User: The target is a DUF952 domain-containing protein: MIFHITRMEEWEKATQEGMYTSQHLEKEGFIHCADPHQIIKVANSLFQNQTGLAILAIDPTQVSAEIKYEDLYNVGEDFPHIYGPLNIEAVICVSTFGPENDGTFRLPTRMKELLRD

The starting binder is a nanobody: QVQLQESGGGLVQAGGSLTLSCAVSGLTYYLGAMGWFRQAPGKEREFVAAITIAHSRTYYTDSVKGRFTISRDNAKNTVFLQMNSLKPEDTAVYYCAAMKLYPRGDYDDESSYDYWGQGTQVTVSS

Computed backbone of the complex, before any changes:
Amino acid sequence: MIFHITRMEEWEKATQEGMYTSQHLEKEGFIHCADPHQIIKVANSLFQNQTGLAILAIDPTQVSAEIKYEDLYNVGEDFPHIYGPLNIEAVICVSTFGPENDGTFRLPTRMKELLRD
Amino acid sequence: QVQLQESGGGLVQAGGSLTLSCAVSGLTYYLGAMGWFRQAPGKEREFVAAITIAHSRTYYTDSVKGRFTISRDNAKNTVFLQMNSLKPEDTAVYYCAAMKLYPRGDYDDESSYDYWGQGTQVTVSS
Repeated sequence: MIFHITRMEEWEKATQEGMYTSQHLEKEGFIHCADPHQIIKVANSLFQNQTGLAILAIDPTQVSAEIKYEDLYNVGEDFPHIYGPLNIEAVICVSTFGPENDGTFRLPTRMKELLRD
Repeated sequence: QVQLQESGGGLVQAGGSLTLSCAVSGLTYYLGAMGWFRQAPGKEREFVAAITIAHSRTYYTDSVKGRFTISRDNAKNTVFLQMNSLKPEDTAVYYCAAMKLYPRGDYDDESSYDYWGQGTQVTVSS
């Protein structure tokens, strides 16, 4: 299972259109995702204090586009990248994703439960 | 904190060349792009060039295409601006800027950039 952070309005648009694309896909050619152990570090580094976000839990076996694990940013970790639009059927859980009172993020309880299984 | 430090500015005659560099320090592991902006006296700051970290895609404002080249050091978060065929109109303070991996706008939009250097003066004499 891999995760992607986006704006809730972008996710809502995707459900109406049947496919998720992002501004990053259009400009960079891929959708940036994260493994479970990476996602909260990403959220706290890149999205601190931001509201209006959604977190997507994605079944990588159901993604139609190619997934590559790459360290394109020279951080010493490979990240899953989806090289194409994300088919909606691969998204198995969606939650609102907001910072805690201290401005940091935690994984939603529903998604923690998915990881235990 | 991410910190940006420009260098390489100075005085040059029209038709000459200059290389600007920008060193990035601090915790920079989630940058998506770096760019250059410039501000001439009495004018608004304007976009010059940008380069993406992932695949080194480049973007230029029309007035510098073919004359300026943005590049980066693959081993470090250092970006360069090679400025050739300089004109008096290129006289400005040049600012290095960086945006987070998930940009909120376009590469030519200064509001998309989260981190800024202090600027370096480039003066092109006629």

Which site is involved?

Model: The site takes in the target's helical residues H24, E26, K27, E28, V42, S45 and L46, strand residue F79, and loop residues G29, F30, H32, F47, Q50, L72, Y73, N74, V75 and Y83. Numbering is sequential along each chain, with no antibody scheme. All structures and binding outcomes here are computed, and none is measured. Each trial is compared with the parent, the best design up to that point.

User: The first trial combines Y29->P in CDR1 with R104->G in CDR3. What happens?

Model: The pair leaves predicted binding about the same. Neither the starting nanobody nor this variant can be placed reliably on the target, so there are no contacts to compare. The starting design remains the parent.

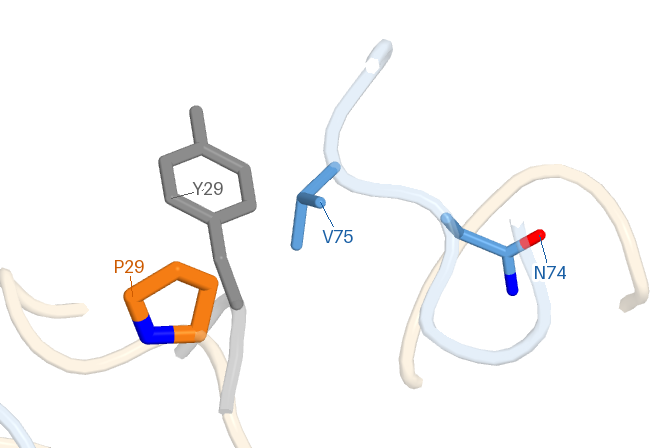
Binder Y29->P near target N74 and V75, with the old side chain gray, the new one orange and target residues blue. The close-ups each come from a single predicted structure, whose polar contacts are dashed; the text counts only contacts that most of the models share.

User: What about A54->I in CDR2?

Model: This variant is predicted to bind more weakly. Isoleucine adds branched bulk, but with both placements uncertain, no contact explains the loss. A54 stays.

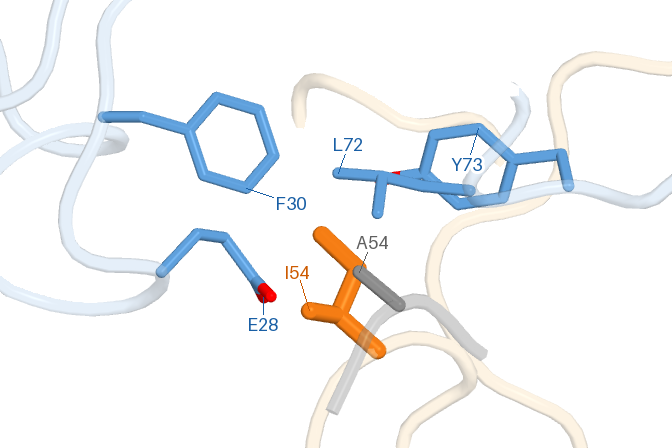
Binder A54->I with target E28, F30, L72 and Y73.

User: And Y29->S in CDR1 together with M99->K in CDR3?

Model: Together they are computed to be favorable. The nanobody now takes up a definite position, in which its S29 hydrogen-bonds to the backbone of target N74, as suits a small hydroxyl beside a loop. Binder K99 makes no lasting contact with the target, but it could influence the shape of CDR3, so neither mutation can be credited alone. Both pass into the new parent.

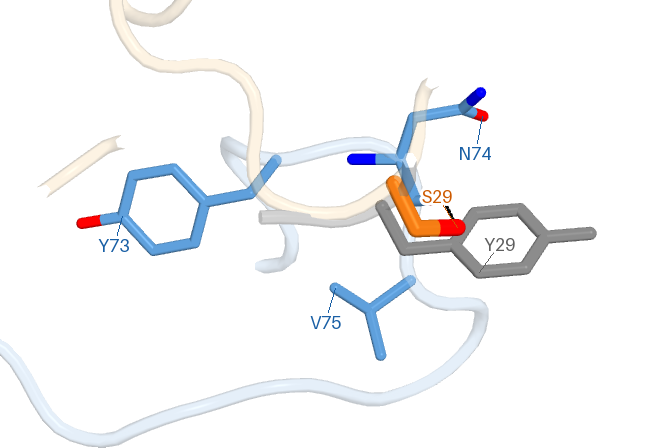
Binder Y29->S with target Y73, N74 and V75.

User: How do Y30->V in CDR1 and Y107->V in CDR3 fare together?

Model: The combination is predicted to be severely damaging. In the parent, binder Y30 rests against target S45, L46 and V75, and its backbone hydrogen-bonds to that of target Y73. Binder Y107 lies against target K27 and hydrogen-bonds to E28. With the valines, the model no longer finds a convincing placement. Valine has neither tyrosine's reach nor its hydroxyl, so both sets of contacts may suffer, though their shares cannot be separated. Both tyrosines are kept.

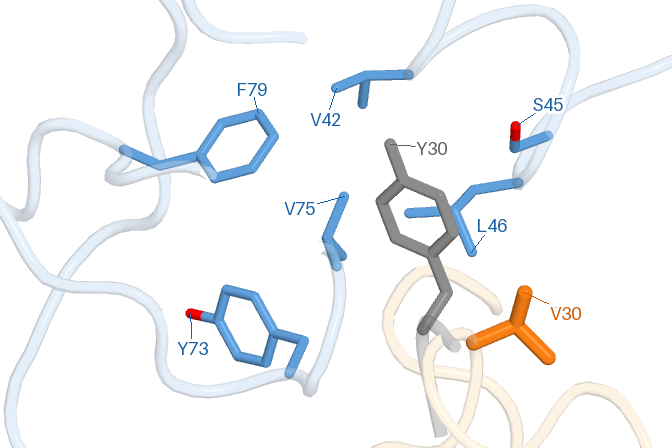
Binder Y30->V, with the variant laid onto the parent's pose, near target S45, L46, Y73 and V75.

User: What does D106->S do in CDR3?

Model: The nanobody is predicted to bind far more weakly. Binder D106 forms a salt bridge with target K27 and a hydrogen bond with Q23, whereas the serine variant has no dependable placement. Serine is polar but shorter and uncharged, which suggests that a hydroxyl cannot stand in for the carboxylate. The parent is unchanged.

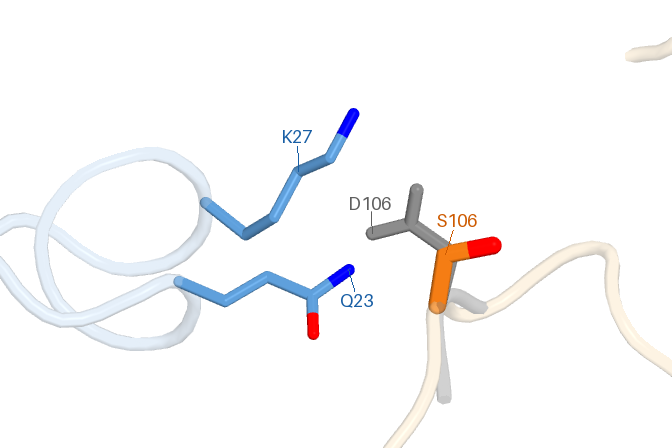
Binder D106->S, with the variant laid onto the parent's pose, near target Q23 and K27.

User: And D106->L at the same position?

Model: Leucine is computed to be strongly unfavorable, and the placement again becomes uncertain. It is close to aspartate in shape but can neither pair with target K27 nor hydrogen-bond to Q23. Both replacements remove the negative charge, so that is probably what matters. D106 stays.

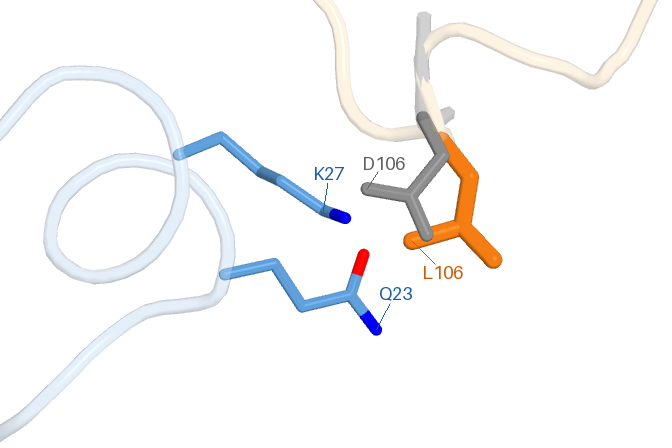
Binder D106->L with target Q23 and K27.

User: What about I53->M in CDR2?

Model: It is predicted to be tolerated, with no real gain. Isoleucine and methionine both just graze target L72, so exchanging these similarly sized hydrophobic side chains changes little at the interface. The parent keeps I53.

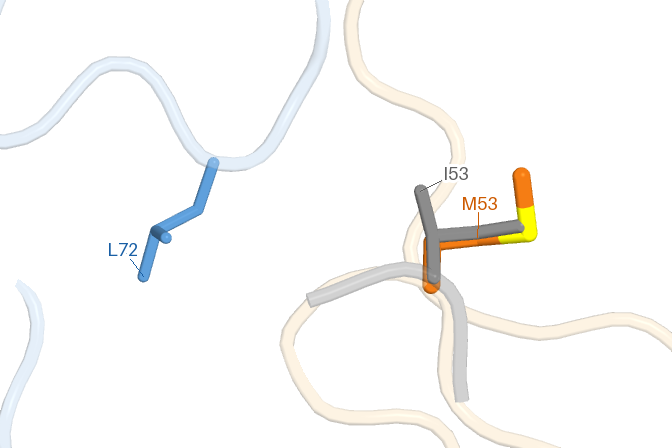
Binder I53->M with target L72.

User: How does Y102->F in CDR3 fare?

Model: Predicted binding is essentially unchanged. Binder Y102 hydrogen-bonds to target H4 and sits against H32, L46 and F47. Phenylalanine gives up that bond, keeps the other three contacts and adds target H24. The hydroxyl therefore seems dispensable, with nonpolar contact doing much of the work. Y102 remains in the parent.

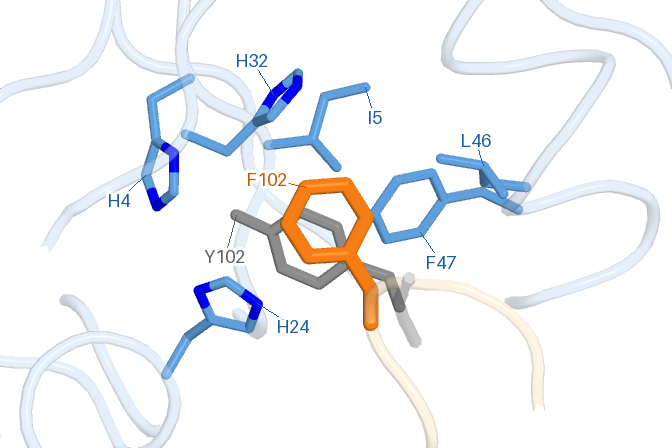
Binder Y102->F with target H4, H24, H32, L46 and F47.

User: What happens with Y30->W in CDR1?

Model: This variant is predicted to bind more tightly. Tryptophan keeps the tyrosine's contacts with target S45, L46 and V75, along with the backbone hydrogen bond to Y73, and also reaches V42 and F79. The larger ring system probably fills this mostly hydrophobic patch more completely. The gain comes even though binder S29 loses its hydrogen bond to target N74. W30 is carried forward.

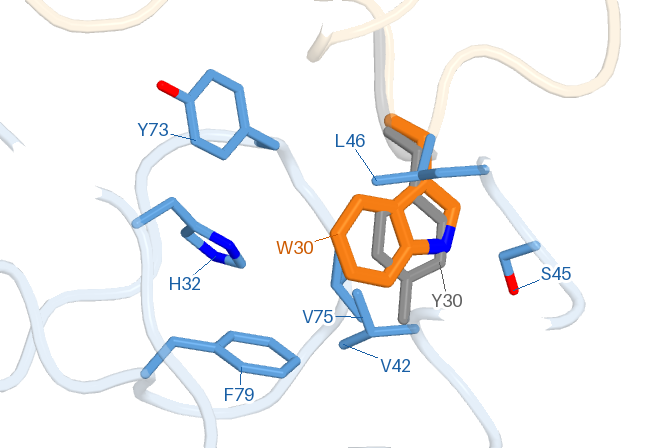
Binder Y30->W with target V42, S45, L46, Y73, V75 and F79.

User: And K100->F in CDR3?

Model: The mutation is computed to be unfavorable. Binder K100 lies against target L46, which phenylalanine only brushes. Lysine has a flexible hydrocarbon stem that may settle against a leucine where a rigid ring cannot. The hydrogen bond from binder S29 to the backbone of target N74 returns, but does not make up the difference. K100 stays.

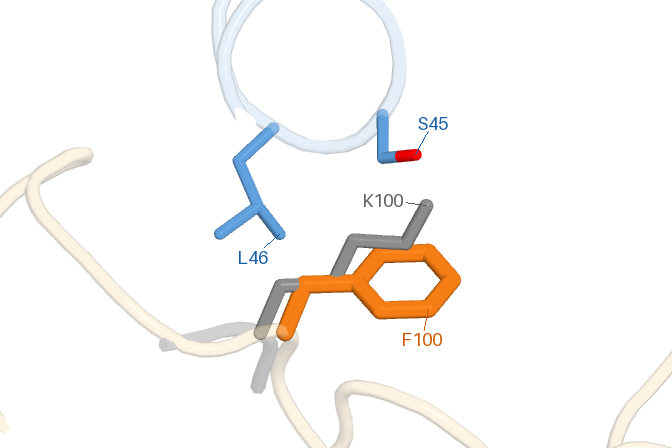
Binder K100->F with target S45 and L46.

User: What does I53->W do in CDR2?

Model: Weaker binding is predicted. Isoleucine skims target L72, and tryptophan skims both L72 and Y73 without settling against either. These light contacts do not explain the loss. Since methionine is tolerated, the bulkier ring may simply fit the binder's loop poorly. I53 is retained.

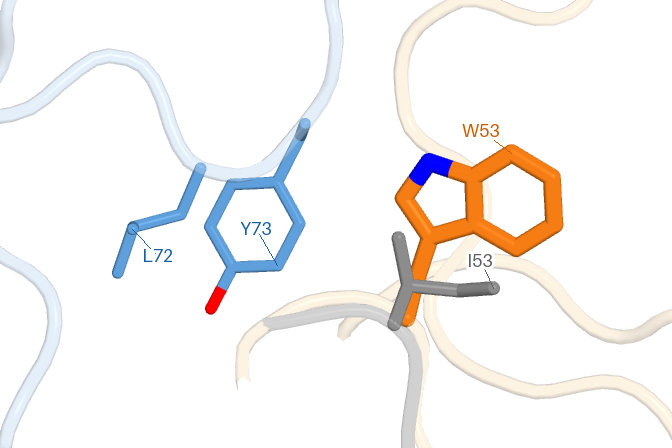
Binder I53->W with target L72 and Y73.

User: What about L101->A in CDR3?

Model: It is predicted to be advantageous. Binder L101 contacts target H24, H32, L46 and Y73, and alanine keeps only Y73. Its neighbor, binder Y102, rearranges: it gains contact with target H24 and a hydrogen bond to the backbone of I5, while losing contact with L46 and a hydrogen bond to the backbone of H32. The two large side chains may have been competing for space, so trimming one could let the loop sit better. A101 enters the parent.

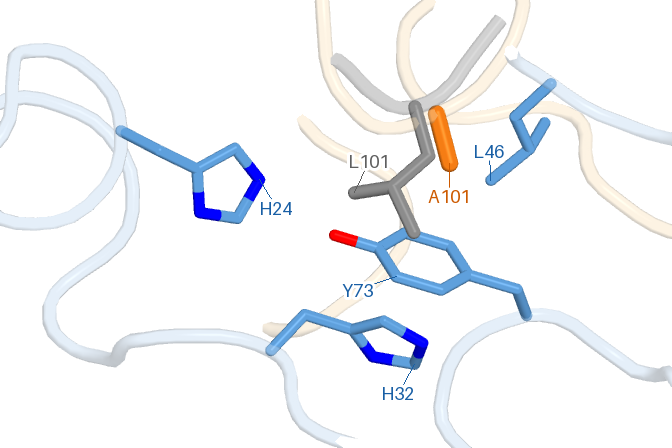
Binder L101->A with target H24, H32, L46 and Y73.

User: And Y102->L in CDR3?

Model: Leucine here is computed to be favorable. The parent's tyrosine contacts target H4, I5, H24, H32 and F47, with hydrogen bonds to H4 and the backbone of I5. Leucine leaves H4 and I5 behind, keeps the other three and picks up L46. As the phenylalanine result suggests, hydrophobic fit seems to count for more than those hydrogen bonds, and leucine may suit the space beside binder A101. L102 is carried forward.

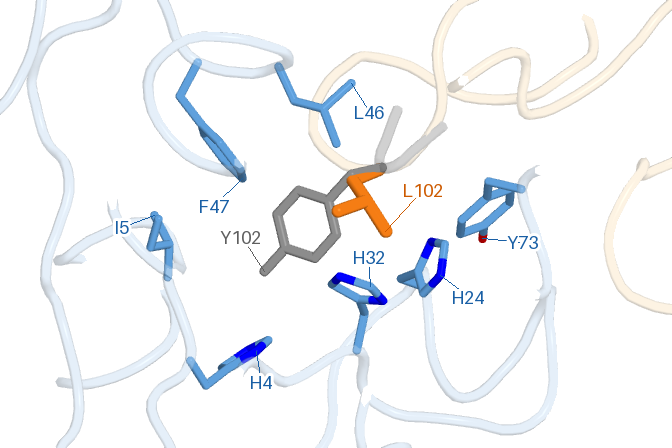
Binder Y102->L with target H4, I5, H24, H32, L46 and F47.

User: What does R104->G in CDR3 do on its own?

Model: It is predicted to be neutral. Binder R104 makes only glancing contact with target Q50, and glycine makes none that persists, so the arginine appears to contribute little. Binder Y59 also loses its contact with target K27, without a clear overall cost. The parent keeps R104.

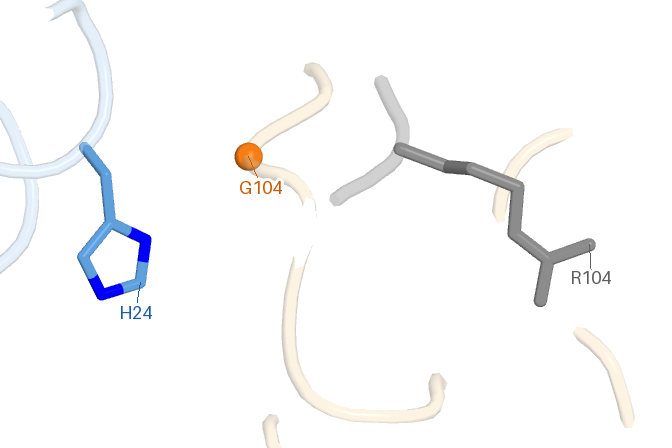
Binder R104->G, with the old binder laid onto the new pose and target H24 drawn.

User: How about L102->T in CDR3?

Model: Threonine is predicted to be highly damaging. Of leucine's contacts with target H24, H32, L46 and F47, only L46 survives. CDR2 shifts too: binder T52 loses contact with target E28, and binder R57 and Y59 no longer rest against K27, although binder H55 gains target L72. Tyrosine, phenylalanine and leucine all offer substantial nonpolar surface, and threonine is probably too short and polar to hold the loop in place. L102 stays.

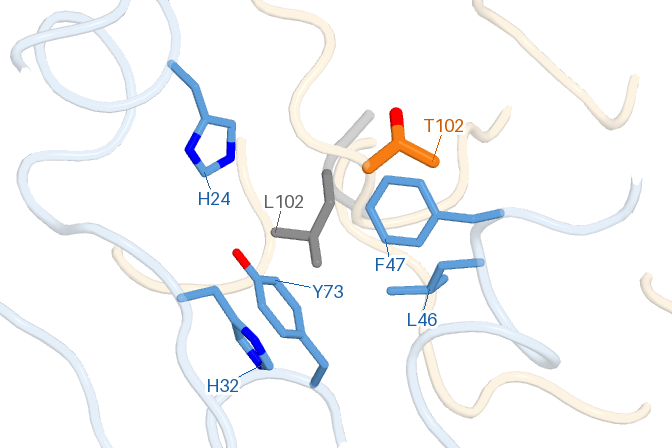
Binder L102->T with target H24, H32, L46, F47 and Y73.

User: Which design is best overall?

Model: The one carrying Y29->S, Y30->W, M99->K, L101->A and Y102->L: QVQLQESGGGLVQAGGSLTLSCAVSGLTSWLGAMGWFRQAPGKEREFVAAITIAHSRTYYTDSVKGRFTISRDNAKNTVFLQMNSLKPEDTAVYYCAAKKALPRGDYDDESSYDYWGQGTQVTVSS

It is predicted to bind far more tightly than the starting nanobody, though confidence in the modelled interface is only moderate.

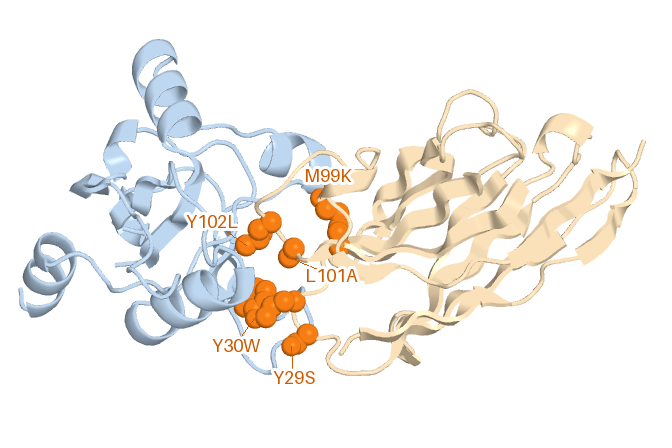
The whole final complex, with the target pale blue, the binder pale orange and side chains that differ from the start as orange spheres.

User: What does this target want from a binder?

Model: The predictions favor two hydrophobic anchors and a charge pair. A large aromatic at binder position 30, tryptophan for preference, covers target H32, V42, S45, L46, Y73, V75 and F79. Leucine at binder position 102 fits among target H24, H32, L46 and F47, with a small alanine favored beside it at 101. Aspartate at binder position 106 pairs with target K27.

Around these, the models support binder K100 against target L46 and binder Y107 against target K27 and E28, though Y107 is never varied alone. Binder S29 and K99 are favored only as a pair. In CDR2, binder A54 meets target F30, L72 and Y73, while binder T52, H55, R57 and Y59 add contacts whose importance is untested. Methionine at binder position 53 and glycine at 104 make little predicted difference.

On the binder, the predictions argue against removing the charge at 106, placing a short polar side chain at 102, or shrinking both 30 and 107 to valine. They also disfavor added bulk in the form of tryptophan at 53, isoleucine at 54 or phenylalanine at 100.